# Interface mutations in a minibinder against a plant pentacotripeptide-repeat protein

A histidine on a helix of the target lay against the starting binder, hydrogen-bonded to a binder serine and flanked by a binder phenylalanine and isoleucine. The target was the pentacotripeptide-repeat region of PRORP domain-containing protein from Mesangiospermae, and the binder was a 69-residue minibinder with two helices. All structures and outcomes described here came from computational prediction, and none was measured.

Target sequence: MLKGYFRAGQIEEGWKFFLEMKKRRCEIDVATYTTVVHGLGVVGEVKRARKVFDEMVDKGVLPSVATYNALIQVLCKKDSVENAVSVFEEMLRKGYVPNSITFNVVIRGLCHKEQMEKAMEYMDMMRDNDCGPNVQTYNIVIRYFCDAGEIEKGLELLEKMSSENCLPNLDTYNILISSMFVRKKSDDMVVAGKLLIEMVDRGFMPRRLTFNRILDGLLLTGNQGFAKEILRLQTKCSRLPRQFKL

Starting binder sequence: SARAMLRAVIGELEDQLRDYRQELRDLDEADDRSGKQNDEHDKRTREIHIEMDWVRGELAFSMEIRAEF

Predicted complex (target, then binder):
Amino acid sequence: MLKGYFRAGQIEEGWKFFLEMKKRRCEIDVATYTTVVHGLGVVGEVKRARKVFDEMVDKGVLPSVATYNALIQVLCKKDSVENAVSVFEEMLRKGYVPNSITFNVVIRGLCHKEQMEKAMEYMDMMRDNDCGPNVQTYNIVIRYFCDAGEIEKGLELLEKMSSENCLPNLDTYNILISSMFVRKKSDDMVVAGKLLIEMVDRGFMPRRLTFNRILDGLLLTGNQGFAKEILRLQTKCSRLPRQFKL
Amino acid sequence: SARAMLRAVIGELEDQLRDYRQELRDLDEADDRSGKQNDEHDKRTREIHIEMDWVRGELAFSMEIRAEF
């Protein structure tokens, strides 16, 4: 709590310093404008963030890709995804080349507003621009499909990312496995067990609670043979050095 | 200065991630002690991960901005 007040005060001090620079008619560069837009966005000052962005344009200071990313992030989180898409399209019209951060911000915003079809269109746009979806891109979309109960779509995306040489990470597996615990479908524990094996084969260490939940589920659903296989894997993993658990 | 403001923003985002990670550990420890699945804890865990994804995205922007300095 006290740290939160201290850091919020430092962000407000930065804003006051920015206002003093303008009052003194100091030359303000792209990095400073970008930092102020981003900082205002983080503290939820959407209208101020937009005004600062508009001011830099009016004063002939050209926004960078980072400046656009900061504004788009603010709009996706605190305003409307439609406004964020508008800014993204303006970015393209002005000849800027969006990077993976730009795409991931818009995709996350679209997913959060349950516009999954449009999010997938933006993933296709990434592929068409030699900026293929990265592991963060896939994890965003997989998480929102799983949160909506569409775990099968998440599994399709897991297979697709592997076919595109985009390697799943620990978060990828945890998203999918944990969603199966929440959904509680009868066949989900077999799928979770297969993902657990794949996860270990890739060098990740599952948590003890994850092993125990899958073992319990397999036993409750009559999958004792597979449960034995998972138990053997758990015993093998308990002998590994702790660095594999991170 | 702009650099000082950016350091404060990065620190705030890192503090938020640290707090979320602690809450996840607390939920995991509670589930481990009970030995049973808890639907409210599973729901809260999903919510925390969604929020952490937003914070990580904001932190990535902070790093991009820092590289321009």

Each mutation was made in the working design, meaning the best binder up to that point, and was judged against it.

(1) Q37H replaced a glutamine in the loop between the binder's helices, where it hydrogen-bonded to the backbone of target F181 and rested against target R213. Introduced into the binder, the mutation left predicted affinity essentially conserved and was not kept. Histidine retained the R213 contact without the hydrogen bond, suggesting that this bond contributed little.

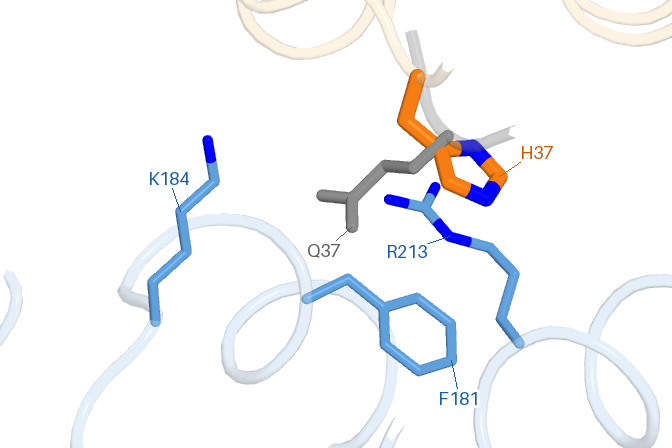
Q37H with target F181, K184 and R213, showing the old side chain in gray, the new one in orange and target residues in blue. In every panel, a dashed line is a polar contact in that particular model; some don't hold up in repeat predictions, and the text doesn't count them.

(2) E58D shortened an acidic side chain in binder helix 2 that touched target Q73 and formed a salt bridge with target K77. The outcome was a predicted gain in binding, and this became the working design. Aspartate kept those contacts, packed against target H38 and V42, and added hydrogen bonds to Q73 and, through backbone, to H38. Being one methylene shorter probably let it fit more closely while preserving the charge.

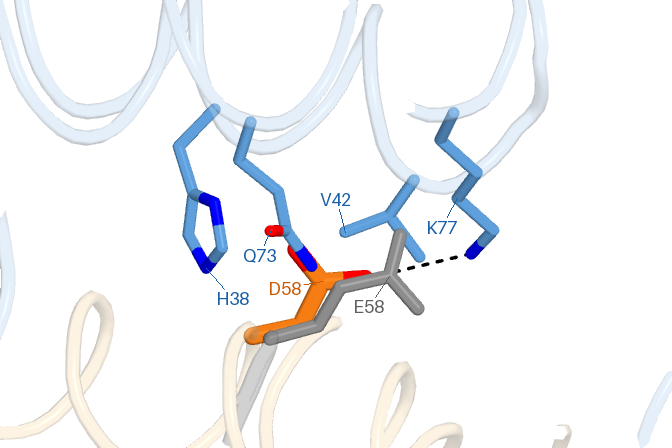
E58D with target H38, V42, Q73 and K77.

(3) Q37N shortened the loop glutamine that contacted the target's F181 backbone and R213. The variant's affinity was estimated to be close to that of the working design, and glutamine stayed. Asparagine lay against R213 and hydrogen-bonded to it in place of F181, an exchange of partners that apparently mattered little.

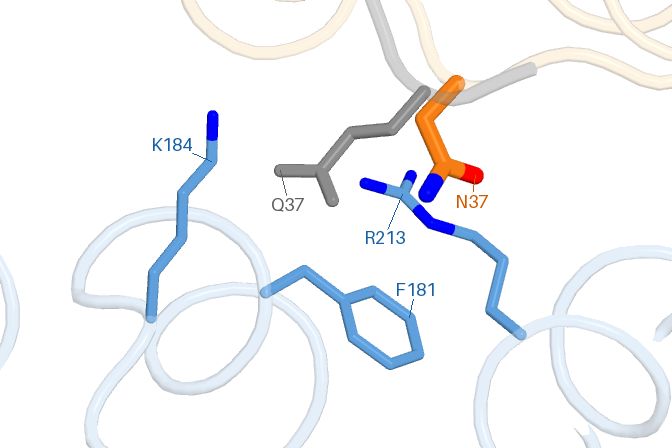
Q37N beside target F181, K184 and R213.

(4) R46L removed a helix 2 arginine that paired with target D147 and touched target V182. Under this mutation, modelled binding was far worse, and arginine was retained. The variant could not be placed reliably on the target, so its contacts were unknown. A shorter, uncharged side chain may have suited these polar surroundings poorly.

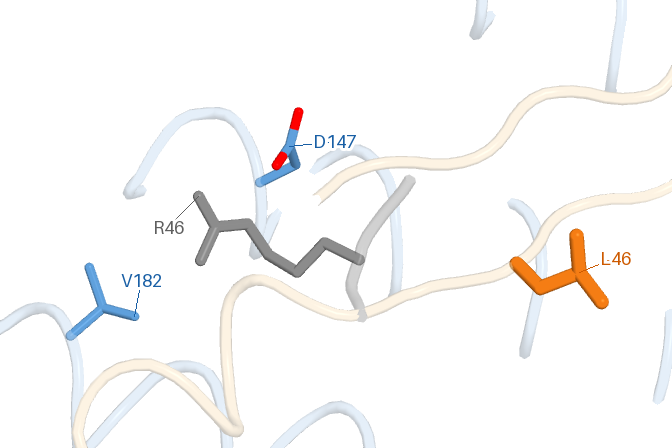
R46L, overlaid on the earlier design's pose, with target D147 and V182.

(5) E64Q neutralized a helix 2 glutamate that lay against target A66 and I101 and hydrogen-bonded to target N69 and N99. The prediction was that, if this mutation were made, binding would probably be almost untouched, and it was not adopted. Glutamine preserved the packing and the bond to N69, so neither the charge nor the bond to N99 appeared necessary.

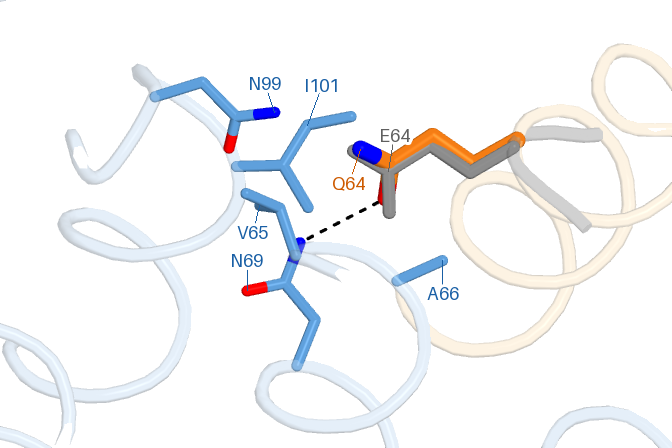
E64Q with target V65, A66, N69, N99 and I101.

(6) S62R put arginine in place of a helix 2 serine that hydrogen-bonded to target H38. Once introduced, it severely compromised predicted affinity, and serine stayed. No dependable arrangement of the complex emerged. A long, charged side chain plausibly lacked room where the small hydroxyl had met the histidine, although crowding could not be separated from loss of the hydrogen bond.

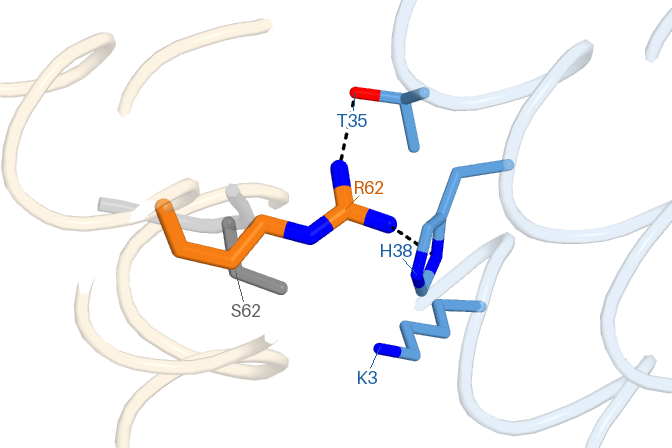
S62R near target K3, T35 and H38.

(7) G11A added a methyl group to a glycine in binder helix 1 whose backbone hydrogen-bonded to target R7. The computed outcome was no real change in binding, and the mutation was set aside. Alanine rested against R7 without the hydrogen bond. Although alanine generally favors helices more than glycine does, it brought no evident net benefit here.

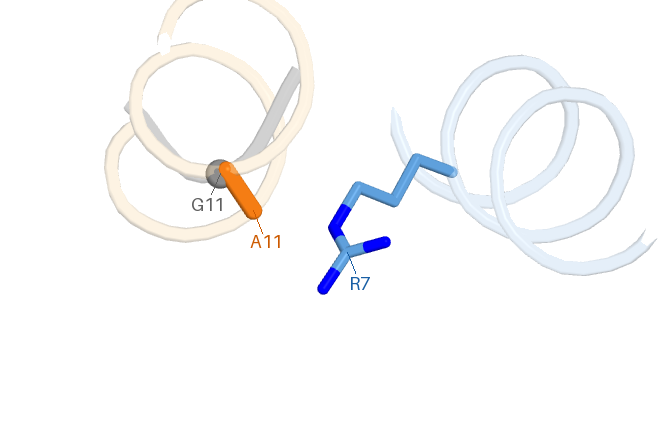
G11A beside target R7.

(8) Q37W placed a large aromatic ring in the binder loop, where glutamine had contacted target F181 and R213. The variant's affinity was estimated to be about that of the working design, which remained unchanged. Tryptophan lay against target R213 and D216 and gave up the bond to F181. As with histidine and asparagine, contact with R213 persisted, consistent with a position tolerant of very different sizes.

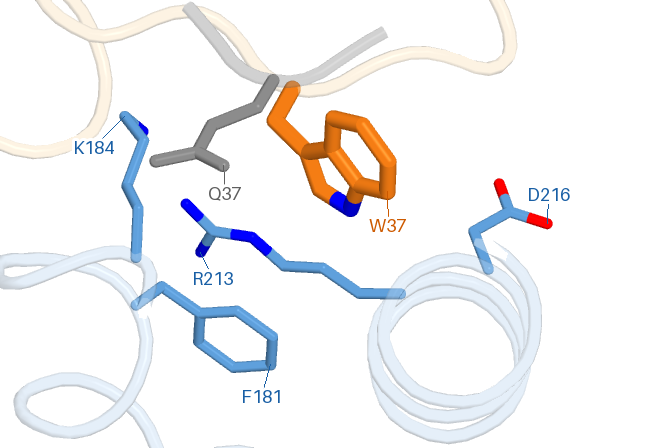
Q37W with target F181, K184, R213 and D216.

(9) W54E substituted glutamate for a helix 2 tryptophan that nestled among target Q73, C76, K77, R108 and H112 and made a backbone hydrogen bond to Q73. Under this mutation, predicted binding was much worse, and tryptophan was kept. Glutamate touched only K77, while binder V9 lost its packing against target V42, as did binder D58 against Q73. The nearby positive charges apparently could not compensate for the loss of the broad indole surface.

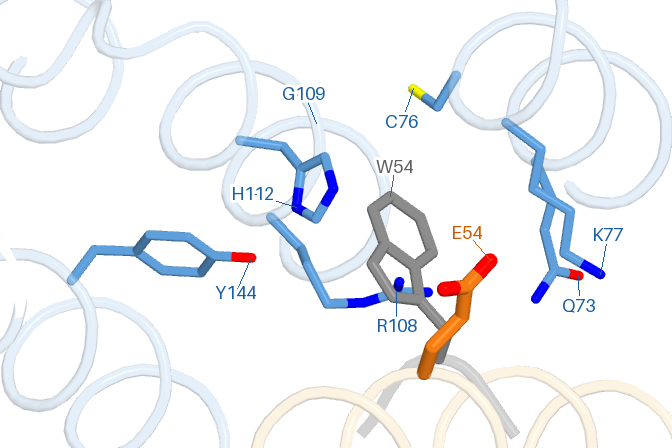
W54E among target Q73, C76, K77, R108, G109, H112 and Y144.

(10) E64V exchanged the glutamate that contacted target A66, N69, N99 and I101 for a short, nonpolar residue. Were this mutation made, binding would be expected to stay much the same, so glutamate remained. Valine only grazed I101 and made no hydrogen bonds to the target, suggesting that even the bond to N69 was dispensable.

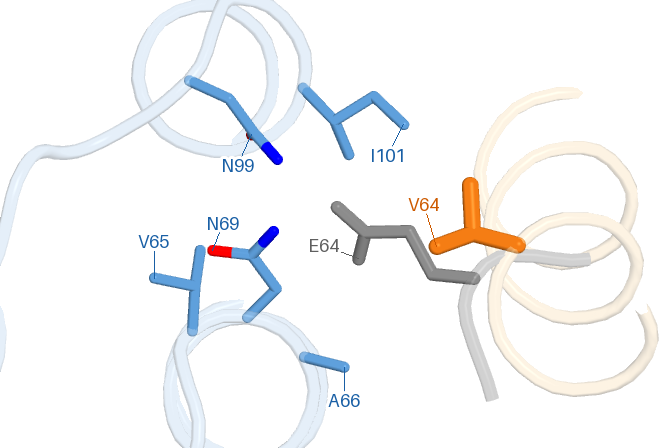
E64V with target V65, A66, N69, N99 and I101.

(11) D15E lengthened a helix 1 aspartate that touched target K3 and R7 and formed a salt bridge with the latter. Placed in the binder, it gave a roughly conserved predicted affinity and was not carried forward. Glutamate kept the salt bridge but lost the packing, so either length seemed adequate for pairing with R7.

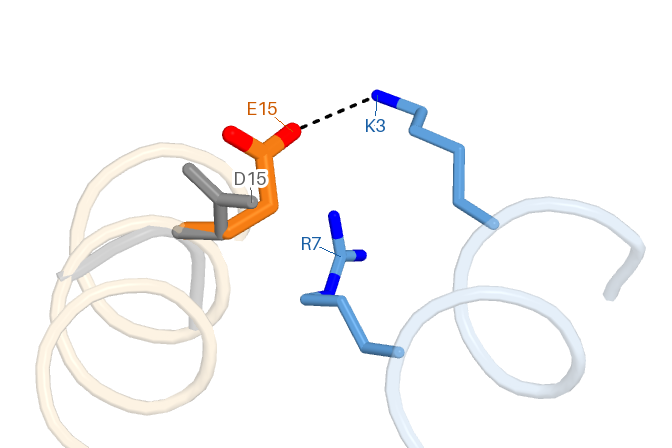
D15E beside target K3 and R7.

(12) D32L replaced an aspartate late in helix 1 that formed a salt bridge with target R208. The outcome was a gain in modelled binding, and the mutation joined E58D in the working design. Leucine packed against target R208 and L209, probably benefiting from the nonpolar surface of the arginine's stem and the neighboring leucine. Elsewhere, binder D31 gained contact with L209, and binder R56 paired with target D171. Binder R46 lost its salt bridge to target D147, which suggested that this bridge alone did not explain the R46L result.

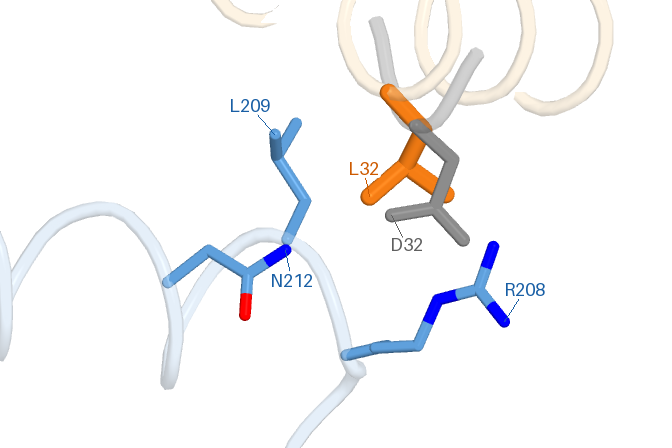
D32L with target R208, L209 and N212.

(13) F61I exchanged a helix 2 phenylalanine, which contacted target H38, N69, Q73, I101 and V105, for a smaller, branched residue. The variant's affinity was estimated to be higher than that of the working design, which it replaced. Isoleucine kept H38, N69 and Q73, gave up I101 and V105, and reached target A70. Binder A60 now touched I101, and binder I50 touched target R143. Removing the ring may have allowed helix 2 to settle more closely along the target.

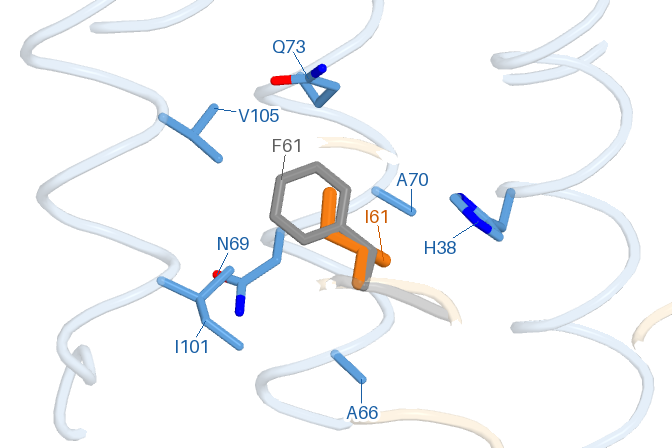
F61I among target H38, A66, N69, A70, Q73, I101 and V105.

(14) M5F introduced an aromatic ring early in helix 1, where methionine lay against target G14, T35 and V36. Under this mutation, computed binding was essentially unaffected, and methionine stayed. Phenylalanine kept those contacts and reached target I11 and G39, while binder L6 gained contact with T35. Why the added packing brought no advantage was unclear from the contacts.

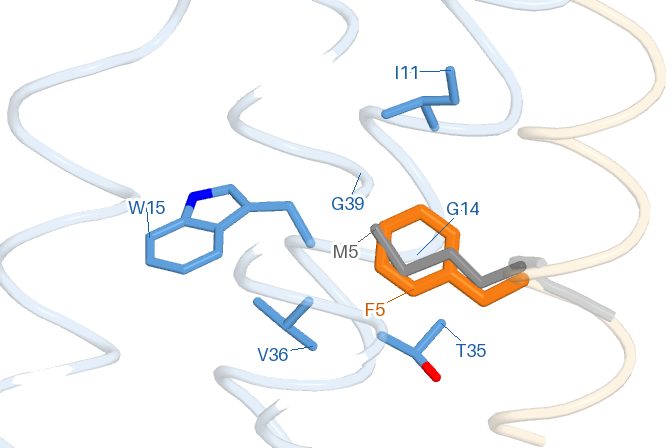
M5F with target I11, G14, W15, T35, V36 and G39.

(15) E64Q was tested again, now alongside D32L and F61I, with the glutamate still touching target A66 and I101 and bonded to target N69 and N99. If made in this background, the mutation was predicted to leave binding about the same, and it was not kept. Glutamine again lost only the bond to N99, indicating that the position remained tolerant after the nearby change at binder residue 61.

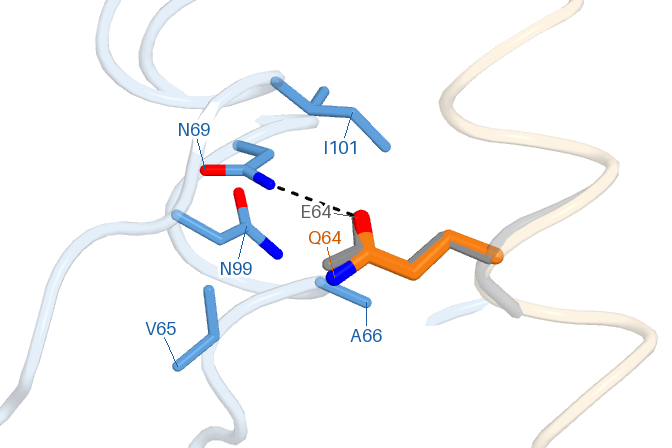
E64Q beside target V65, A66, N69, N99 and I101.

The best design overall carried E58D, D32L and F61I, and its predicted binding was far better than that of the starting binder. Its interface was modelled with confidence, although the salt bridges from binder D58 to target K77 and from binder R56 to target D171 were no longer present.

Final binder sequence: SARAMLRAVIGELEDQLRDYRQELRDLDEADLRSGKQNDEHDKRTREIHIEMDWVRGDLAISMEIRAEF

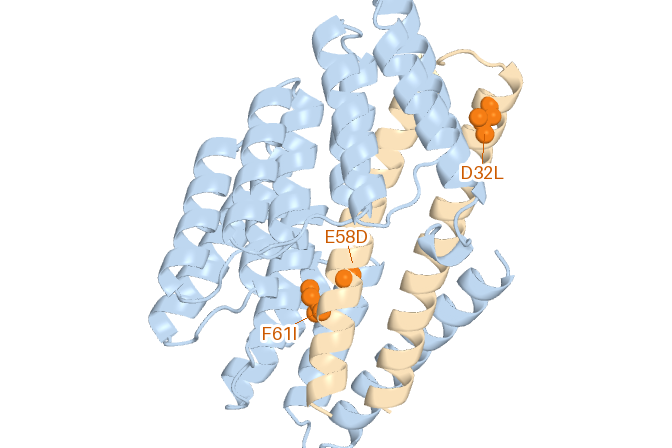
The whole final complex, with the target in pale blue, the binder in pale orange and the side chains changed by D32L, E58D and F61I as orange spheres.

Taken together, the predictions favored a binder whose second helix fitted closely around target H38 and Q73. On that helix they favored a large tryptophan at 54, a short aspartate at 58, a compact isoleucine at 61 and a small, hydrogen-bonding serine at 62. Arginine was preferred to leucine at 46, for reasons the final contacts did not explain. On helix 1, they favored a nonpolar leucine at 32 against target R208 and L209, and accepted methionine or phenylalanine at 5, glycine or alanine at 11, and either acid at 15. Binder positions 37 and 64 tolerated every substitution tried. The changes to avoid, each predicted to weaken binding greatly, were leucine at 46, glutamate at 54 and arginine at 62.